Side-chain swaps in a minibinder against a DUF3293 domain-containing protein

The target, a DUF3293 domain-containing protein from Betaproteobacteria, has the sequence: MLYCRFILNWVDAHANLPAPARWIAKADVAQQSNQRVTRRPSPQLEGFLFSESQIPRATIQAYLETHYQVHGSTPVLLKIGEGNATLAAIHRLNGVESSAFVTACNPFSEPLDDAANADRQKALALELMQRGLTFIEGVGQHPSNDWTGEASFLVLGVSVEEAKELGERFGQNAIVWAGSDAVPQLMLLR

The starting design, a 65-residue minibinder, has the sequence: MSSKEEMKKIVEKALREALEFLKNYDLEEYMTKSQFVKFLKNQIKVNYGKSYSVEDIEEILEELA

This is the structural model for those sequences.
Amino acid sequence: MLYCRFILNWVDAHANLPAPARWIAKADVAQQSNQRVTRRPSPQLEGFLFSESQIPRATIQAYLETHYQVHGSTPVLLKIGEGNATLAAIHRLNGVESSAFVTACNPFSEPLDDAANADRQKALALELMQRGLTFIEGVGQHPSNDWTGEASFLVLGVSVEEAKELGERFGQNAIVWAGSDAVPQLMLLR
Amino acid sequence: MSSKEEMKKIVEKALREALEFLKNYDLEEYMTKSQFVKFLKNQIKVNYGKSYSVEDIEEILEELA
Repeated sequence: MLYCRFILNWVDAHANLPAPARWIAKADVAQQSNQRVTRRPSPQLEGFLFSESQIPRATIQAYLETHYQVHGSTPVLLKIGEGNATLAAIHRLNGVESSAFVTACNPFSEPLDDAANADRQKALALELMQRGLTFIEGVGQHPSNDWTGEASFLVLGVSVEEAKELGERFGQNAIVWAGSDAVPQLMLLR
Repeated sequence: MSSKEEMKKIVEKALREALEFLKNYDLEEYMTKSQFVKFLKNQIKVNYGKSYSVEDIEEILEELA
């Protein structure tokens, strides 16, 4: 009864109204001309250029050690650089070849309070739903401290370019991306 | 159980889960029906392994209304 009423009211209420702009965090992306781009990317441990990153090394190390937990009916623990057969099965069953583990919490690893992070995760969830993307709730949690984790989403079927754009839109230092080999990789955005 | 009865059971479970998600994220006022049905279709596939069409899902939702 209650969810039937929601659907009836929802159809009538949303037929012609535009969404308010305040839920779309407009990332004022400064022109990328302020960043140097090297012509020769070097292969690095875990496939990224640590020496060129603006991100503190301790922060990068924490990302490499983090457990990226995907909830849902078939829970998955993703670790950077470790192939994951359950992730491969998720890709196959959903007809996709890639996925990304993304959060909007704590932009640039600067801690925000719970309410601010909830607002940011709401904006990310709305963006994913408006794009029609399939996603599963998750959490990124460091194994050797008792920090509360960062609420996150595993987003299915995104290219590495789309995943980087999502991370940049929400002010993230890094994202985790896995291609057809189902090996999660840390992708530094700065 | 018939395939129609199975679909109705799955869509009802997924609908409850999807409405709870919208409530938890305070997104109820920001979704069109099309966006919600697409979300529901995607969640049914990932959580239950079923690929139901938007039209079949919409028919079930109308029956529940």

The site combines a helical stretch near the target's N-terminus (F6, I7, W10, with Y3 just before), a later helix (K122, A125, L126, M129) and strand residues (F135, I136, E137, F153). The binder meets this largely hydrophobic surface mainly with its first two helices and the loop between them. Among the polar links, binder Y25 hydrogen-bonds to target E137, and binder D26 forms a salt bridge with target K122.

All structures here are computed models, and every binding outcome is a prediction drawn from them rather than a measurement. Each variant is built on and compared with the baseline, the best design up to that point, and its swaps carry forward only if it is predicted to bind more strongly. Swapped positions always belong to the binder.

1. The first variant is L19->V/K33->R/F36->W. In helix 1, L19 packs against target Y3 and F6; in helix 2, K33 lies against target W10 and V11, and F36 against W10. Predicted affinity is far lower. The variant finds no reliable placement on the target. Valine may fall short of the aromatic rings and tryptophan may crowd W10, but the effects cannot be separated.

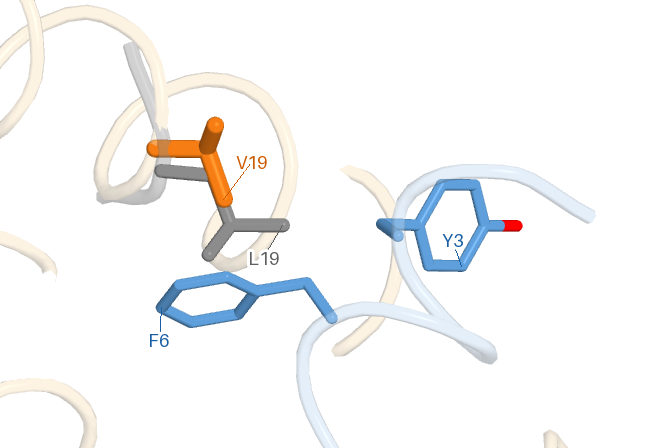
L19->V near target Y3 and F6, with the variant laid onto the baseline's pose, the old side chain gray, the new one orange and target residues blue. These views use one predicted model apiece and draw its polar contacts as dashes; the text follows the consensus of the predictions, so the two can differ.

2. In L27->Y/F39->L/K45->R, the original loop residue L27 rests on target K122, A125 and L126, while in helix 2, F39 covers target M129 and F135 and K45 meets target N94. The swaps are predicted to diminish binding sharply. No dependable complex emerges. Since position 45 keeps its charge, the reshaping of two hydrophobic contacts seems the likelier cause.

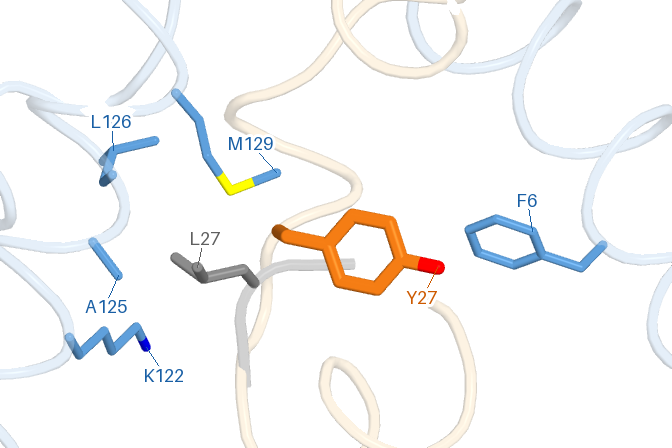
L27->Y overlaid on the baseline's pose, with target K122, A125, L126 and M129.

3. D26->S/K33->R/F36->L alters the loop aspartate that pairs with target K122 and hydrogen-bonds to it through the backbone, along with two residues resting on target W10. Predicted binding is much weaker, and the binder's position becomes uncertain. Serine cannot form a salt bridge and leucine gives up an aromatic ring, either of which could matter.

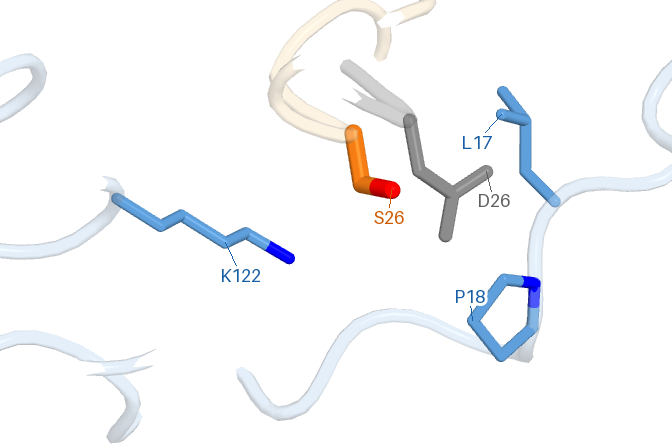
D26->S with target L17, P18 and K122.

4. L27->F/M31->N/Q43->Y changes the leucine on the target's K122 helix, a loop methionine that contacts target W10 and M129, and a helix 2 glutamine that grazes target F135. This variant has far lower predicted affinity. Its pose is unresolved, though a short, polar asparagine is plausibly a poor substitute for methionine among nonpolar neighbors.

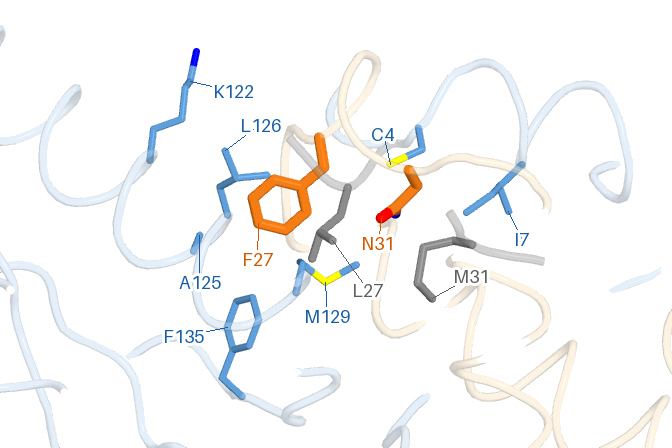
L27->F and M31->N, with target residues including I7, K122, L126, M129 and F135.

5. The swaps Y25->F/K33->E/F39->H involve Y25 of helix 1, which packs on target Q121, A125, E137 and F153 and hydrogen-bonds to E137. K33 starts against target W10 and V11, and F39 against M129 and F135. Together they are predicted to diminish binding greatly. The binder shifts, bringing F25 to target K122 and L126 and E33 to target Y3 and C4, while H39 keeps the phenylalanine's partners. Binder L15, L19 and F21 lose hold of target I7, Y3 and E137, respectively. The missing tyrosine hydroxyl may have helped fix the original alignment.

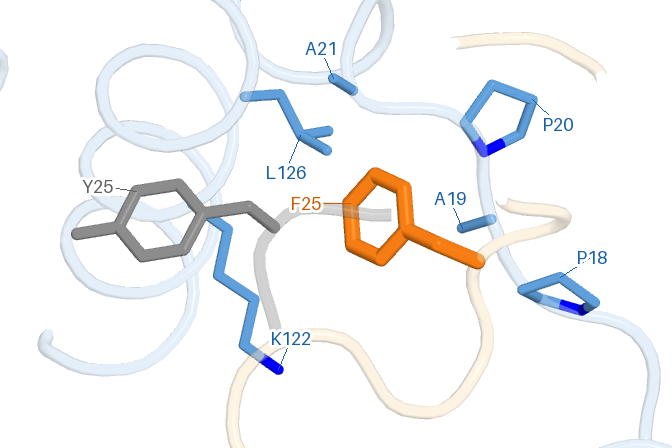
Y25->F, with the old binder laid onto the new pose, near target P20, K122 and L126.

6. In Y30->E/Q43->R/V46->A, the loop's Y30 initially spans target P20, W23, K122 and L126. Q43 skims target F135, and V46 of helix 2 contacts target N94, T134 and I136. Predicted affinity falls a long way. In a displaced pose, E30 only brushes L126 and A46 retains just I136. R43 gains a salt bridge with target E137, but binder Y25 loses its hydrogen bond there, and binder L19 leaves target Y3 and F6 for V11. The new charge pair apparently cannot make up for the lost packing.

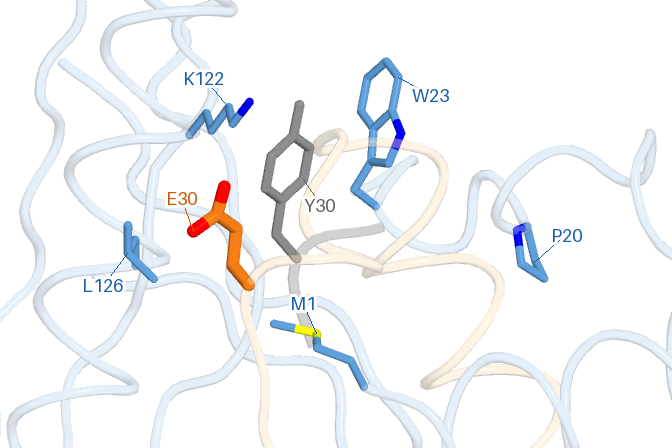
Y30->E with target P20, W23, K122 and L126.

7. L27->W/V46->T/L64->N replaces the leucine on target K122, A125 and L126, the valine beside target I136, and a helix 3 leucine in glancing contact with target C4. The variant is predicted to bind much more weakly. It has no well-defined pose. Tryptophan may be too bulky against the target helix, and threonine brings a hydroxyl to a partly nonpolar patch.

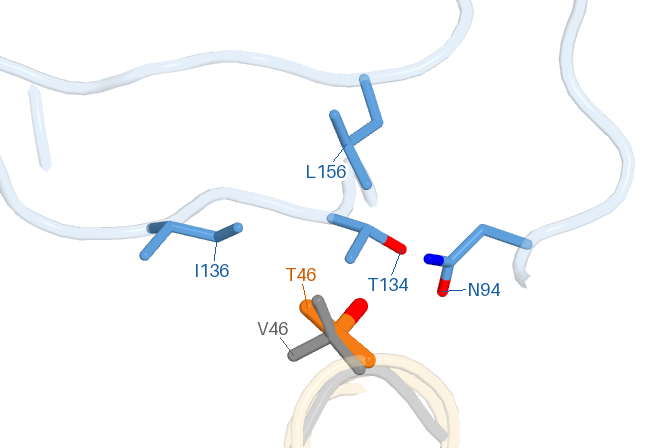
V46->T superimposed on the baseline's pose, with target N94, T134, I136 and L156.

8. E28->Q/T32->V/F39->M combines two loop positions that lightly touch target W10 and H14 (E28 also F6) with the phenylalanine on target M129 and F135. Predicted binding is far weaker, with no convincing arrangement of the two chains. Flexible methionine may replace a flat ring poorly, although the loop swaps could also contribute.

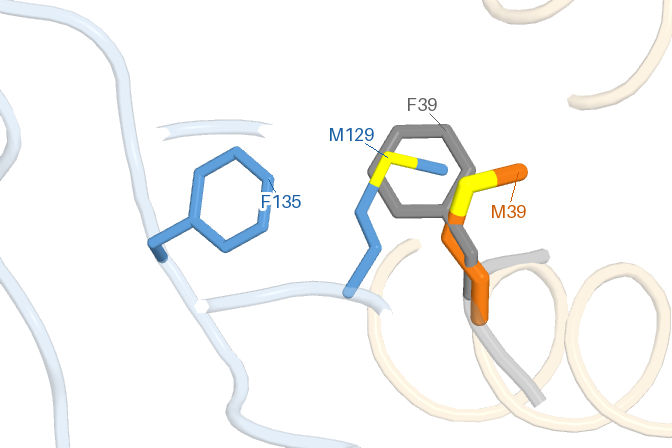
F39->M laid onto the baseline's pose, with target M129 and F135.

9. In M31->L/K33->I/Q35->S, M31 packs on target W10 and M129 and makes a backbone hydrogen bond to W10. K33 adjoins target W10 and V11, and Q35 of helix 2 just reaches target Q130. The combination is predicted to diminish binding severely. No trustworthy pose results. Both leucine and isoleucine are hydrophobic, but their branching may fit around W10 less well than the unbranched originals.

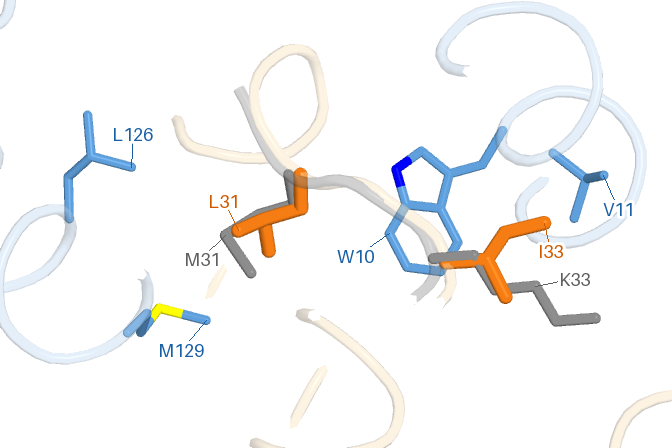
M31->L and K33->I overlaid on the baseline's pose, with target W10, V11, L126 and M129.

10. F21->E/E28->L/E29->Y replaces a helix 1 ring set among target A125, F135, E137 and F153, plus two loop glutamates that graze target H14. Predicted affinity is much lower, and the binder does not settle into a clear position. A probable reason is that E21 would put a negative charge among nonpolar side chains and next to target E137.

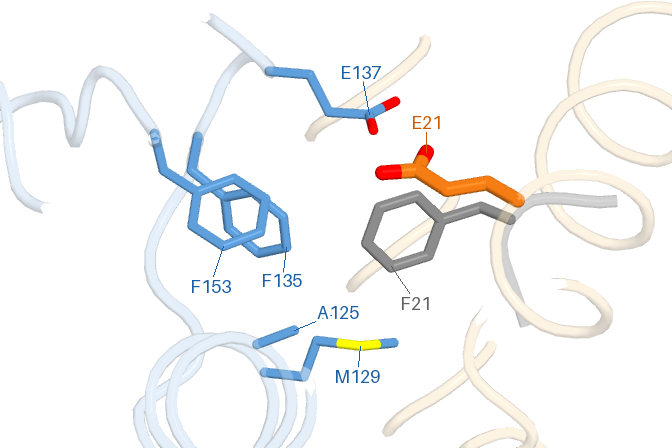
F21->E on the baseline's pose, with target A125, M129, F135, E137 and F153.

11. L22->F enlarges a helix 1 residue that contacts both target F6 and M129. Predicted binding becomes far weaker, and no reliable complex forms in the model. As the only swap, it accounts for the loss. The space where the two target helices meet the binder seems to suit leucine but not a wider, rigid ring.

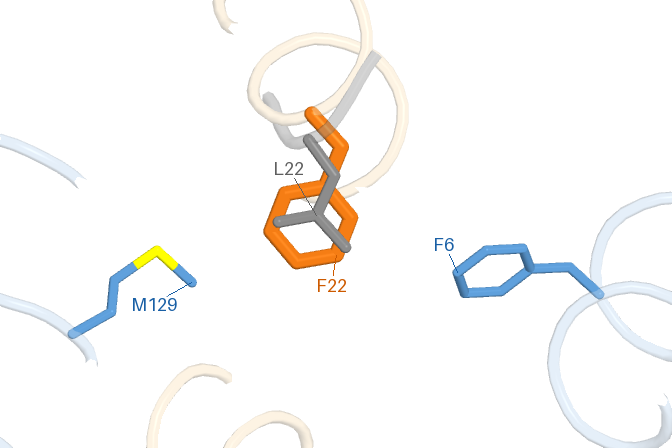
L22->F laid onto the baseline's pose, with target F6 and M129.

12. K33->Y/Q35->N/K45->F changes three helix 2 residues, which respectively lie against target W10 and V11, brush target Q130 and contact target N94. These swaps are predicted to diminish binding heavily. The pose is uncertain, so contacts offer no explanation, although trading two lysines for rings considerably alters the charge and shape of this helix.

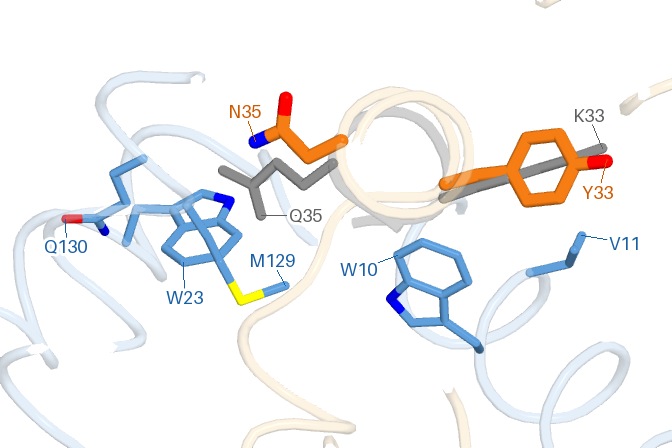
K33->Y and Q35->N, with target W10, V11, M129 and Q130.

13. L15->M exchanges a helix 1 leucine that packs against target Y3 and I7. Predicted affinity is far lower, without a dependable pose. Methionine is similarly sized and also nonpolar, so the loss may reflect leucine's branched shape, either at the interface or within the binder's own fold.

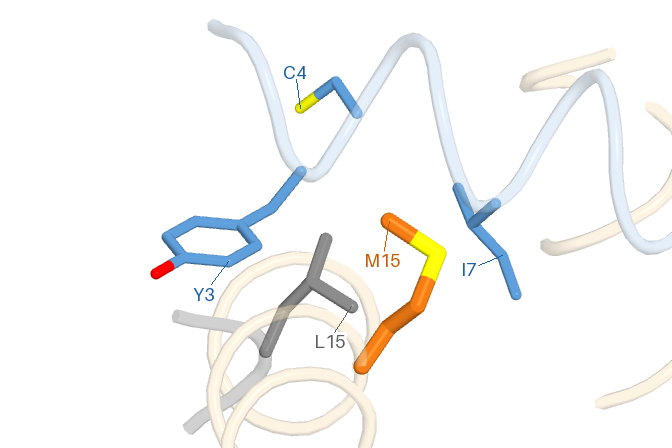
L15->M with target Y3, C4 and I7.

14. L19->Y puts a ring in place of the leucine on target Y3 and F6. The swap is predicted to diminish binding greatly. Y19 keeps F6 and trades Y3 for target I7 and W10. Binder E20 gains a hydrogen bond to target Y3, binder L15 and E28 pick up target L8 and W10, and binder A65 leaves L8. These contacts do not explain the loss, and they show that a busier interface need not be a better one.

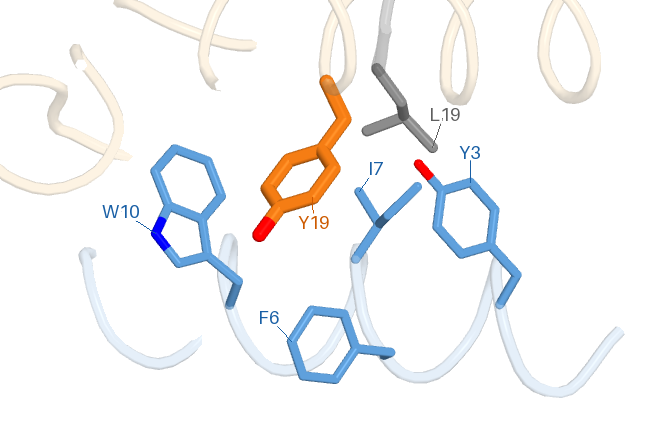
L19->Y with target Y3, F6, I7 and W10.

15. L27->R/F39->L/L64->I alters the residues on target K122, A125 and L126, on target M129 and F135, and at the fringe near target C4. Predicted binding is much weaker. No firm pose is found. Arginine would bring positive charge beside K122, but F39->L also appears in variant 2 and could contribute to both losses.

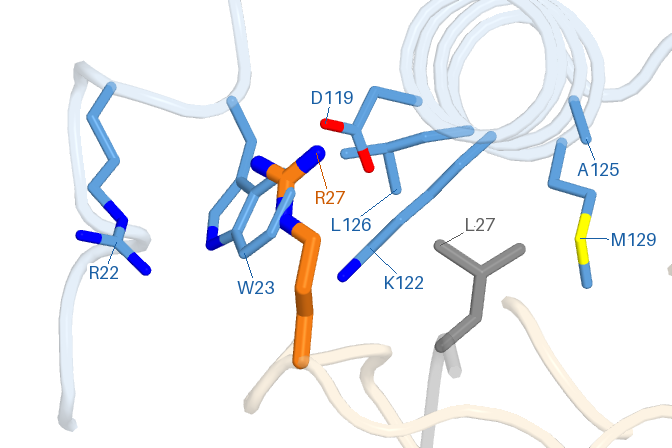
L27->R superimposed on the baseline's pose, with target R22, K122, A125, L126 and M129.

16. L15->Q/L19->N/L64->F replaces the two leucines covering target Y3, F6 and I7, and the one skimming target C4. Predicted affinity drops steeply. The binder moves, and none of the new side chains holds a stable contact with the target. Binder F21, F36 and A65 also part from target A125, W10 and L8, respectively. Polar amides probably cannot hold helix 1 against this hydrophobic patch.

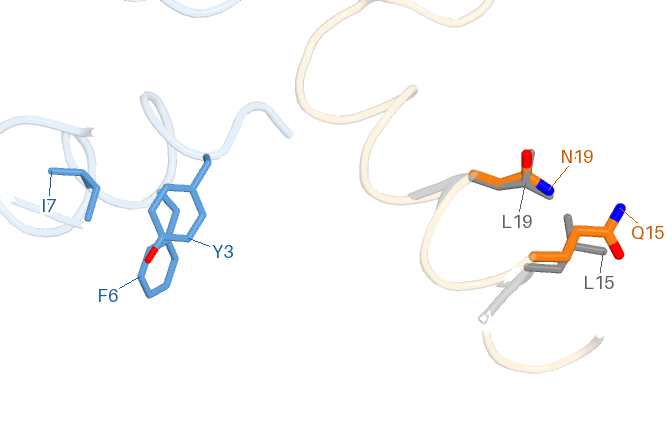
L19->N and L15->Q, with target Y3, F6 and I7.

17. L61->A trims a helix 3 leucine that only grazes target I7. The swap is predicted to boost binding, and this variant becomes the baseline. A61 makes an equally faint contact, now with target C4, which does not explain the gain. Removing bulk may let the binder settle more comfortably against the target.

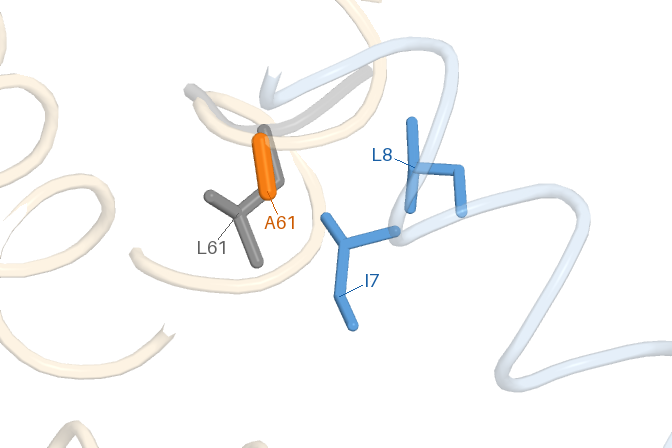
L61->A with target I7 and L8.

18. K9->I/Q35->E/V46->Y is built on the baseline containing A61. There, K9 of helix 1 has no lasting target contact, Q35 packs on target Q130, and V46 on target T134 and I136. Predicted affinity is higher, and all three swaps are kept. I9 stays off the interface and E35 remains on Q130, whereas Y46 keeps I136 and extends to target I90 and L156. Binder Q43 gains a hydrogen bond to the backbone of target F135, and binder N47 one to target S73, while binder L64 leaves target C4. Tyrosine plausibly fills a hydrophobic patch beyond the reach of valine, alanine or threonine, but no variant isolates its contribution.

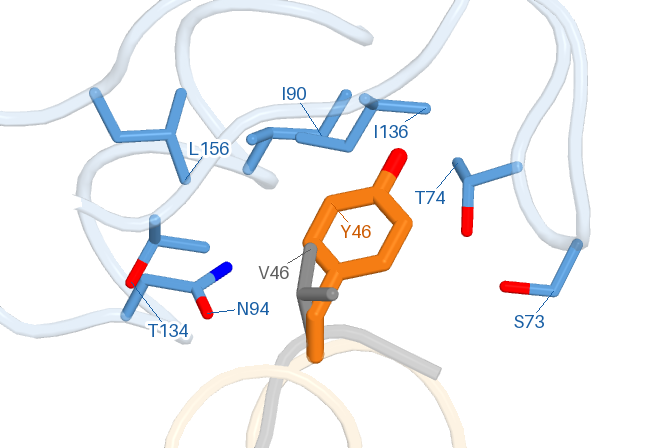
V46->Y with target S73, I90, T134, I136 and L156.

The best design overall is variant 18, carrying K9->I/Q35->E/V46->Y/L61->A. Its predicted binding is stronger than that of the starting design, and its interface is modeled with confidence.

Its sequence is: MSSKEEMKIIVEKALREALEFLKNYDLEEYMTKSEFVKFLKNQIKYNYGKSYSVEDIEEIAEELA

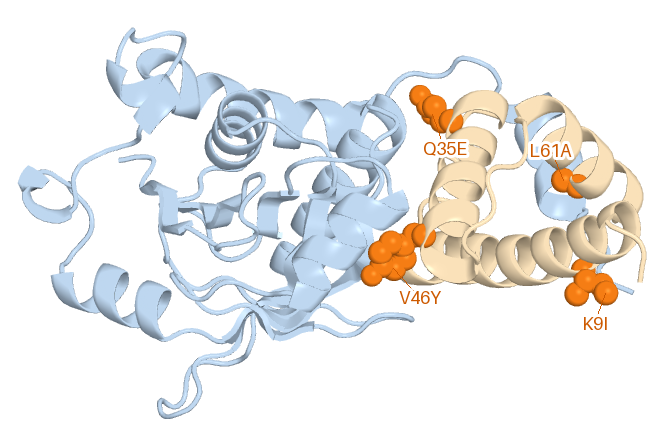
The final complex, with the target pale blue, the binder pale orange and side chains that differ from the start as orange spheres.

The predictions favor a closely fitted hydrophobic center. Binder F21 and F39 present rings to target F135, with F21 also reaching F153 and F39 covering M129. Binder L19 and L22 meet target F6, M31 meets target M129, F36 lies on target I7 and W10, and L27 and Y30 cover target K122 and L126. The evidence for leucine is most direct at binder positions 15, 19 and 22, where single swaps greatly weaken predicted binding, although L15 makes no clear target contact in the final model. The other central preferences rest on combined swaps.

Around this center, the predictions favor keeping binder Y25 bonded to target E137, D26 paired with target K122, and N42 bonded to the backbone of target G132. They also favor a small residue at binder position 61 and, more tentatively, a large aromatic at 46 facing target I90, I136 and L156. The changes they disfavor are rings in place of the central leucines, charged or polar groups on the hydrophobic patches, and loss of the rings at binder positions 21, 30 and 39.